The target is an ArsR family transcriptional regulator from unclassified Alphaproteobacteria: MEIKSAAASLTALGHEGRLVVYRRLVRAGPAGLAAGVLAREVGLAPNTLSASLKVLVHAGLVTSRRDGRSVVYAAAFDHMATLIAYLVENCCLEAIALPSCIVAEGMS

The starting binder is a 121-residue nanobody: QVQLQESGGGVVGPGGSLRLACAFSGRTENVVMDAWFRQTPGEERDFVAAILRKTGLTSYGDFVEGRFTITRDNAKNTVNLQMNFLKPEDTADYYCAAYERTTPYEEDVYWGQGTQVTVSS

Numbering runs sequentially along each chain and follows no antibody scheme. At the starting site, binder Met33, Phe37, Phe47 and Tyr99 gather around Pro30 in a target loop. The binder's CDR3 loop lies along the target strand carrying Thr63, Ser64 and Arg65, while binder Leu52 meets target Phe77 and Asp78 on a helix. All structures here are predicted, and the changes in binding come from a computational model's assessment of them, not from measurement.

## Candidate 1: R101H+E107N

Predicted binding strength for R101H+E107N is far lower than for the parent, the best design so far. In the parent's CDR3, Arg101 forms a salt bridge with target Asp78, and Glu107 forms one with target Arg65. Losing both charges may be costly, but the variant cannot be placed reliably on the target, and the mutations' effects cannot be separated.

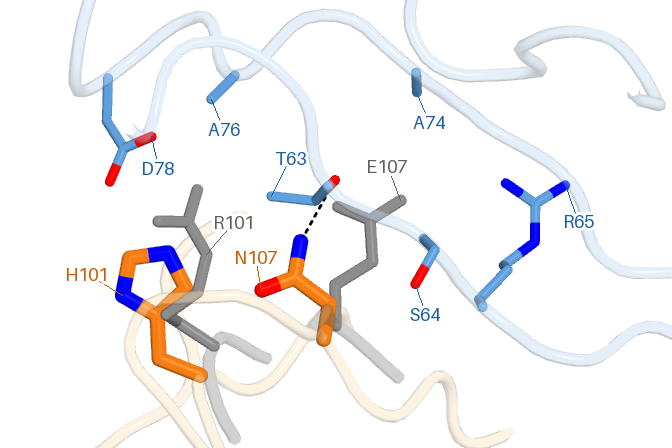
R101H+E107N near target Thr63, Arg65 and Asp78, with old side chains gray, new ones orange and target residues blue. Only one of the repeated predictions is pictured each time, with dashes for its possible hydrogen bonds; the text goes by what most predictions agree on, which may be fewer bonds.

## Candidate 2: T55G+E107T

Once T55G+E107T is made, the binder is expected to grip about as tightly as the parent, which stays in place. Binder position 55, in CDR2, makes no steady contact either way. Thr107 loses the salt bridge to target Arg65 but keeps hydrogen bonds to Thr63 and the Ser64 backbone, suggesting that the bridge is dispensable.

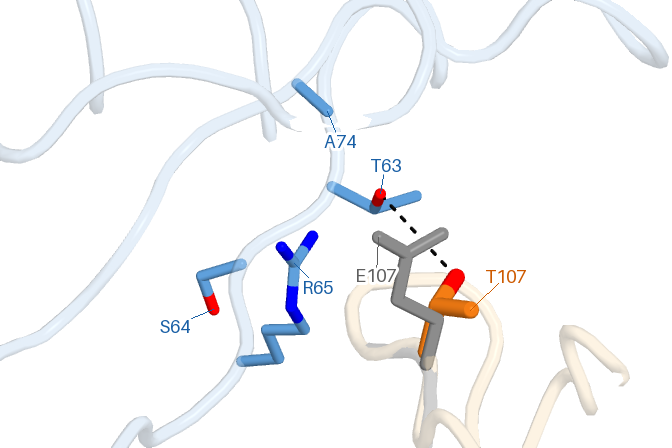
E107T beside target Thr63, Ser64 and Arg65.

## Candidate 3: L52W+E107Y

If L52W+E107Y is introduced, binding is predicted to weaken sharply. Both mutations enlarge binder side chains already resting against the target, Leu52 on Phe77 and Asp78, and Glu107 on the strand. Crowding is plausible, though there is no dependable structure to confirm it.

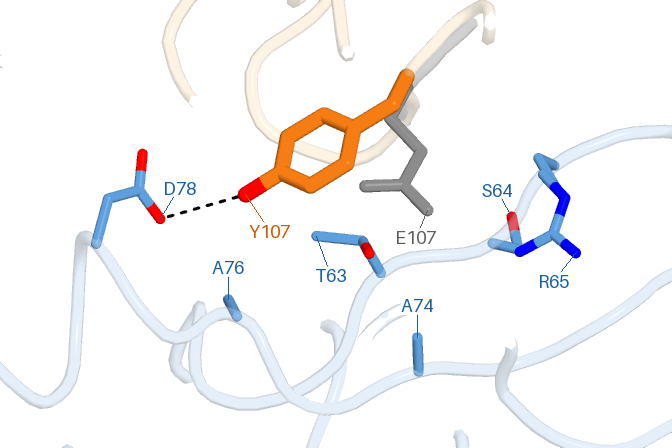
E107Y near target Thr63, Arg65 and Asp78.

## Candidate 4: L57F+V109A

The affinity of L57F+V109A is estimated to be far below the parent's. Binder Leu57, in CDR2, only grazes target Ala81 and Val103, while Val109, in CDR3, rests against target Arg65. Alanine would offer less surface there, but the variant's placement is uncertain and the cause remains open.

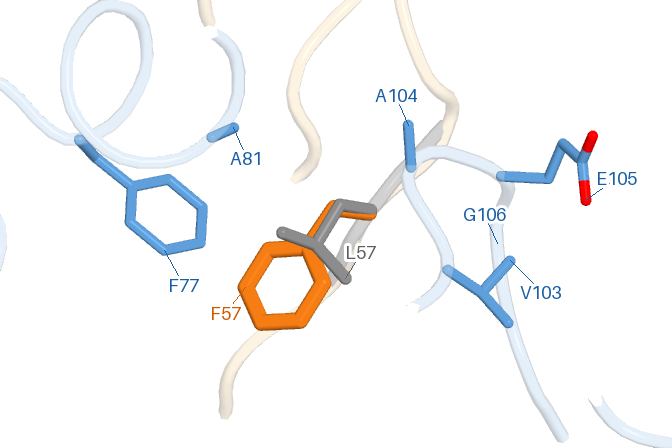
L57F laid onto the parent's pose, near target Phe77, Ala81 and Val103.

## Candidate 5: Y99A

Modelled binding for Y99A is much weaker than for the parent. Tyr99, in CDR3, lies against target Pro30 and hydrogen-bonds to its backbone. Alanine has neither ring nor hydroxyl, so it probably leaves a gap beside the proline; no convincing bound arrangement emerges.

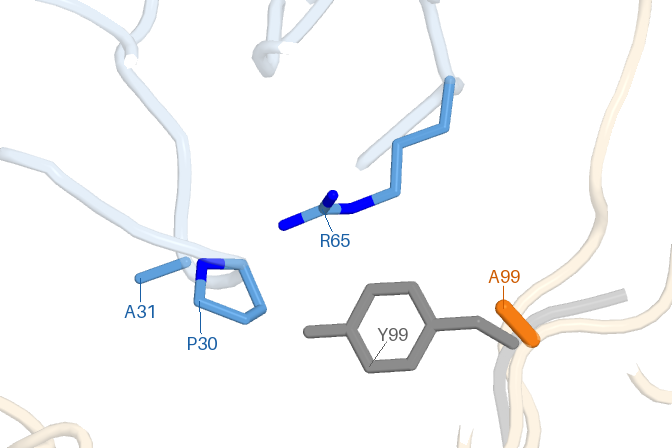
Y99A laid onto the parent's pose, near target Pro30, Ala31 and Arg65.

## Candidate 6: T55M

With T55M, the binder is predicted to hold the target more tightly, and this design becomes the parent. Binder Thr55 has no lasting contact, whereas methionine reaches target Ala81. Its longer, flexible, nonpolar side chain likely helps by covering exposed hydrophobic surface on the helix.

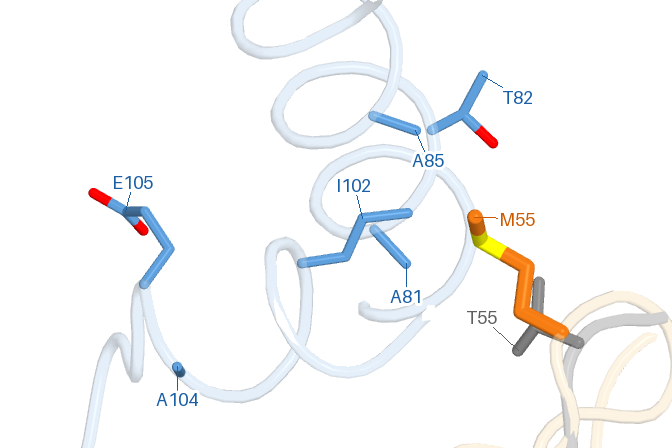
T55M beside target Ala81, Thr82 and Ala85.

## Candidate 7: L57W+Y99F

Introducing L57W+Y99F improves computed binding, and both mutations are carried forward. Binder Leu57 touches target Val103 in the parent; the broader tryptophan instead meets Ala81, Ile84 and Leu98. Binder Met55 also gains contact with target Thr82.

Binder Phe99 stays against target Pro30 without the hydrogen bond. Read alongside Y99A, this suggests that the ring matters more than the hydroxyl, although neither mutation can be credited with the gain alone.

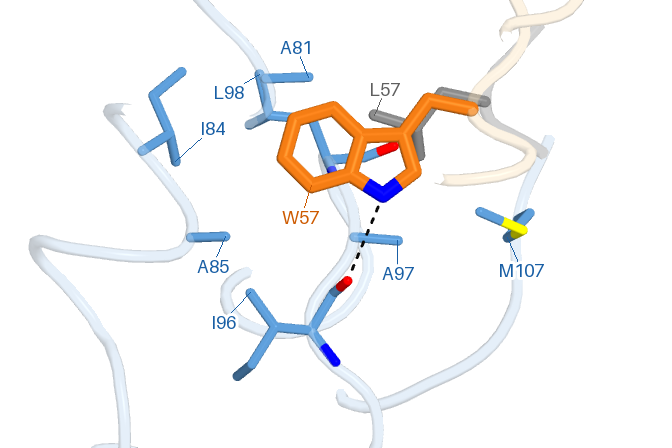
L57W among target Ala81, Ile84 and Leu98.

## Candidate 8: M55L+E107K

Estimated affinity for M55L+E107K falls far below the parent's. Branched leucine may not reproduce binder Met55's reach across target Ala81, Thr82 and Ala85, and binder Lys107 would put a positive charge near target Arg65. Either could hurt, but the modelled complex is too uncertain to tell.

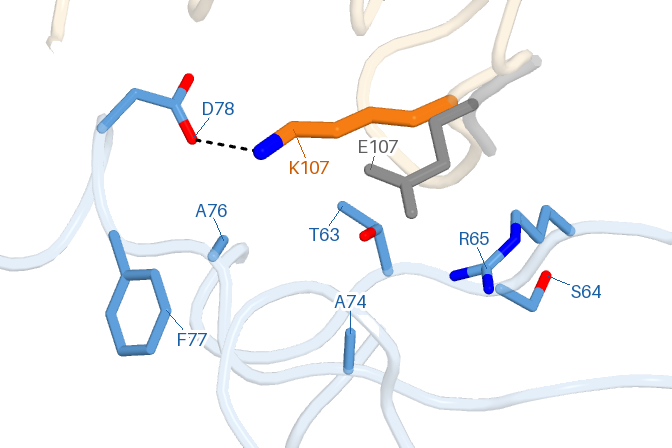
E107K near target Thr63, Arg65 and Asp78.

## Candidate 9: Y105W+V109Y

Binding strength for Y105W+V109Y seems, in the model, far lower than for the parent. In CDR3, Trp105 keeps tyrosine's contact with target Val57 and its backbone hydrogen bond with Ser64, but loses His58. Binder Tyr109 stays against target Arg65 and adds a hydrogen bond to it. These modest changes do not explain so large a drop.

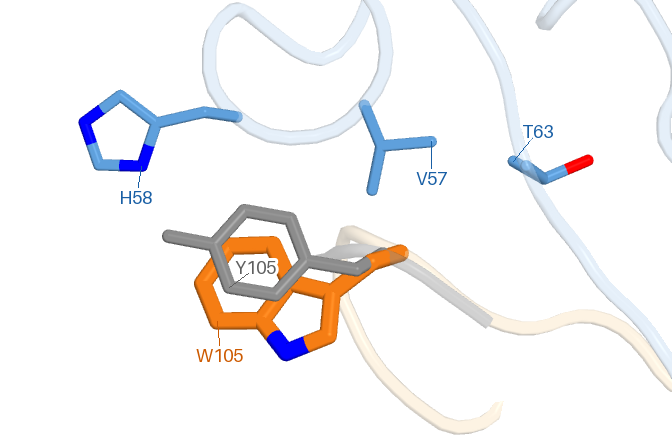
Y105W beside target Val57, His58 and Thr63.

## Candidate 10: R101L

Once R101L is made, the binder is expected to grip more loosely than the parent. Leucine cannot replace arginine's salt bridge to target Asp78 and only brushes Thr63; binder Met55 also loses target Thr82. A long, positively charged side chain appears to suit this acidic spot.

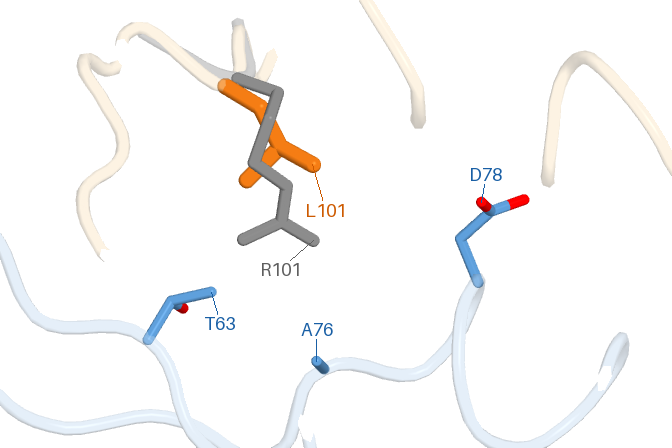
R101L near target Thr63, Ala76 and Asp78.

## Candidate 11: S59Y

If S59Y is introduced, binding is predicted to improve, making this the new parent. Ser59, in CDR2, has no consistent target contact, but tyrosine reaches target Phe77. Packing between these aromatic residues probably outweighs the accompanying loss of binder Met55's contact with target Thr82.

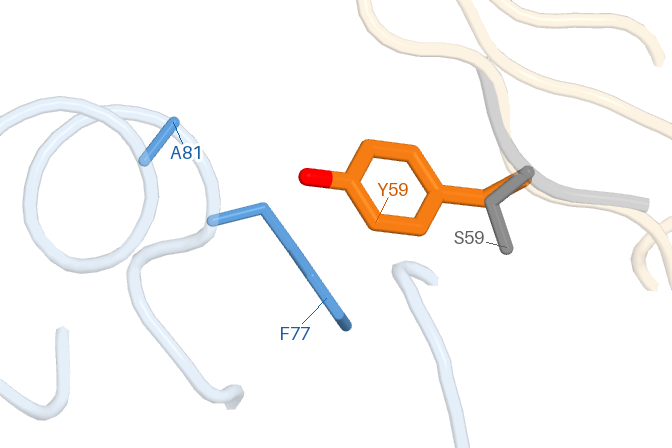
S59Y beside target Phe77 and Ala81.

## Candidate 12: E107Y

The affinity of E107Y is estimated to be much lower than the parent's. Tyrosine keeps the backbone bond with target Ser64 and gains a hydrogen bond to Asp78, but gives up the hydrogen bond to Thr63 and all contact with Arg65. Binder Arg101 loses its packing against target Thr63 too. The bulky ring seems to disturb more than its new bond repays.

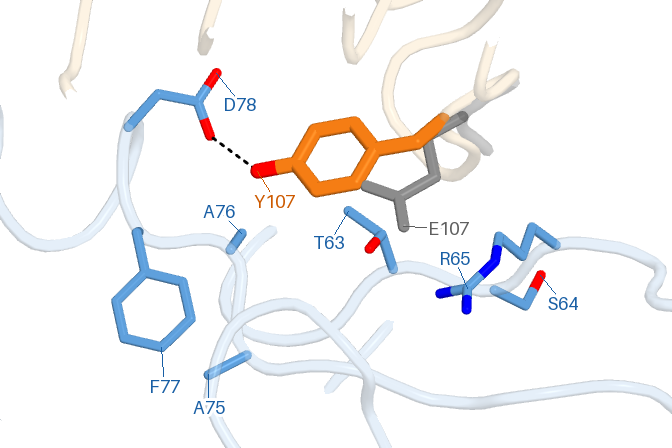
E107Y among target Thr63, Ser64, Arg65 and Asp78.

## Candidate 13: L52K

Computed binding strength for L52K is far below the parent's. Leu52, in CDR2, sits against target Phe77 and Asp78. Lysine might look like a partner for the aspartate, yet the variant finds no well-defined placement. The position probably needs nonpolar packing, and burying a charge beside the target's phenylalanine would be expensive.

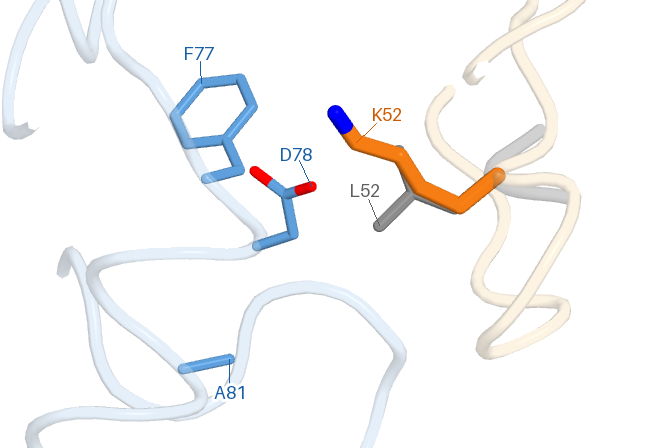
L52K near target Phe77, Asp78 and Ala81.

## Candidate 14: Y105N

With Y105N, the binder's predicted grip is looser than the parent's. Asparagine retains target Val57 and the backbone bond with Ser64 but, like tryptophan earlier, loses His58. Tyrosine may have the shape needed to touch both helix residues at once.

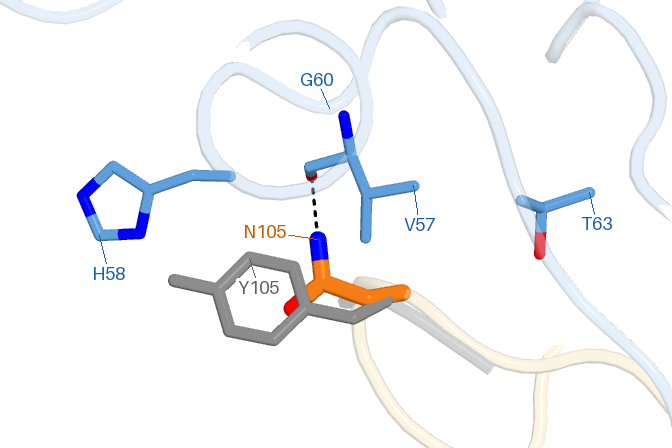
Y105N beside target Val57 and His58.

## Candidate 15: M33E

Introducing M33E is expected to weaken binding greatly. Met33, in CDR1, presses against target Pro30, whereas glutamate only skims Pro30 and Phe77. Binder Tyr59 picks up a contact with the proline, but that apparently cannot offset placing a charge in this hydrophobic cluster.

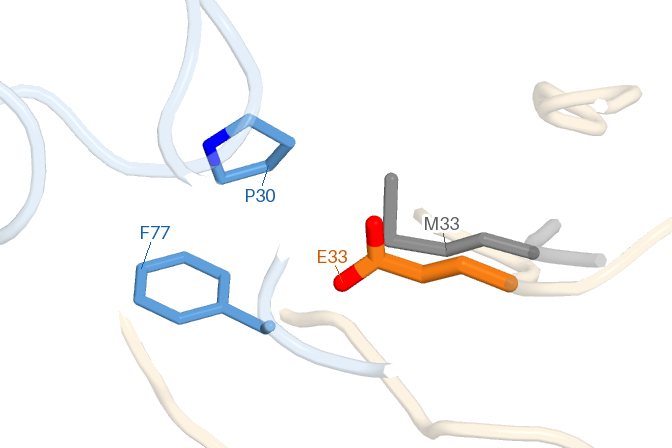
M33E near target Pro30 and Phe77.

## Candidate 16: E107G

Estimated affinity for E107G is lower than the parent's. Glycine keeps only the backbone bond with target Ser64. Elsewhere, binder Phe37 loses target Pro30 and binder Arg101 loses target Thr63. Compared with the tolerated threonine, this suggests that a side chain hydrogen-bonded to Thr63 helps steady CDR3.

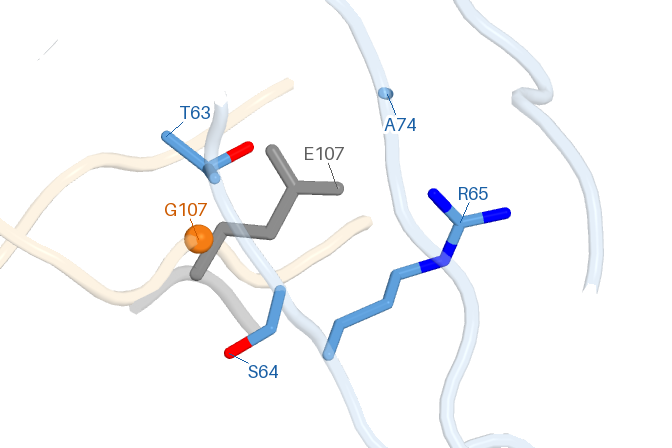
E107G beside target Thr63, Ser64 and Arg65.

## The final design

The best design is candidate 11, which carries T55M+L57W+S59Y+Y99F and is predicted to bind far better than the starting nanobody: QVQLQESGGGVVGPGGSLRLACAFSGRTENVVMDAWFRQTPGEERDFVAAILRKMGWTYYGDFVEGRFTITRDNAKNTVNLQMNFLKPEDTADYYCAAFERTTPYEEDVYWGQGTQVTVSS

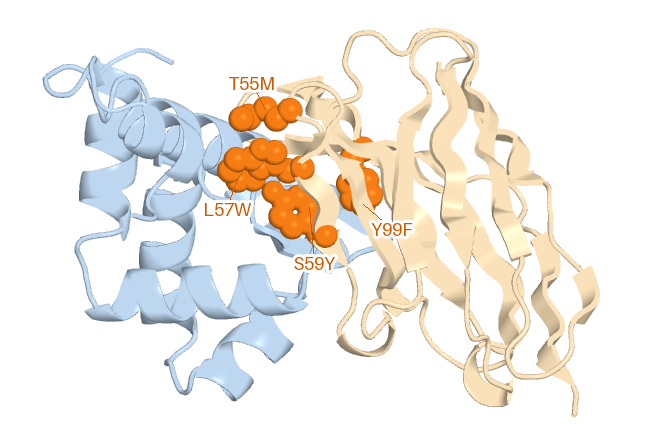
The final complex, with the target pale blue, the binder pale orange and the side chains changed by T55M+L57W+S59Y+Y99F as orange spheres.

The predictions favor a binder whose CDR2 covers the target helix with nonpolar and aromatic side chains: Leu52 and Tyr59 against target Phe77, Met55 against Ala81, and Trp57 against Ala81 and Ile84. Around target Pro30, they favor a hydrophobic cluster of binder Met33, Phe37, Phe47 and an aromatic ring at position 99, where the hydroxyl appears optional.

In CDR3, they favor keeping Arg101 for target Asp78, Tyr105 for target Val57 and His58, and a modestly sized polar residue at 107, such as glutamate or threonine, that can hydrogen-bond to target Thr63. Backbone bonds from binder positions 105 and 107 to target Ser64 and binder Val109's contact with target Arg65 complete this edge. The changes to avoid in the binder are charges at 33 or 52, loss of the ring at 99 or the positive charge at 101, replacement of Tyr105, and either a bulky ring or glycine at 107.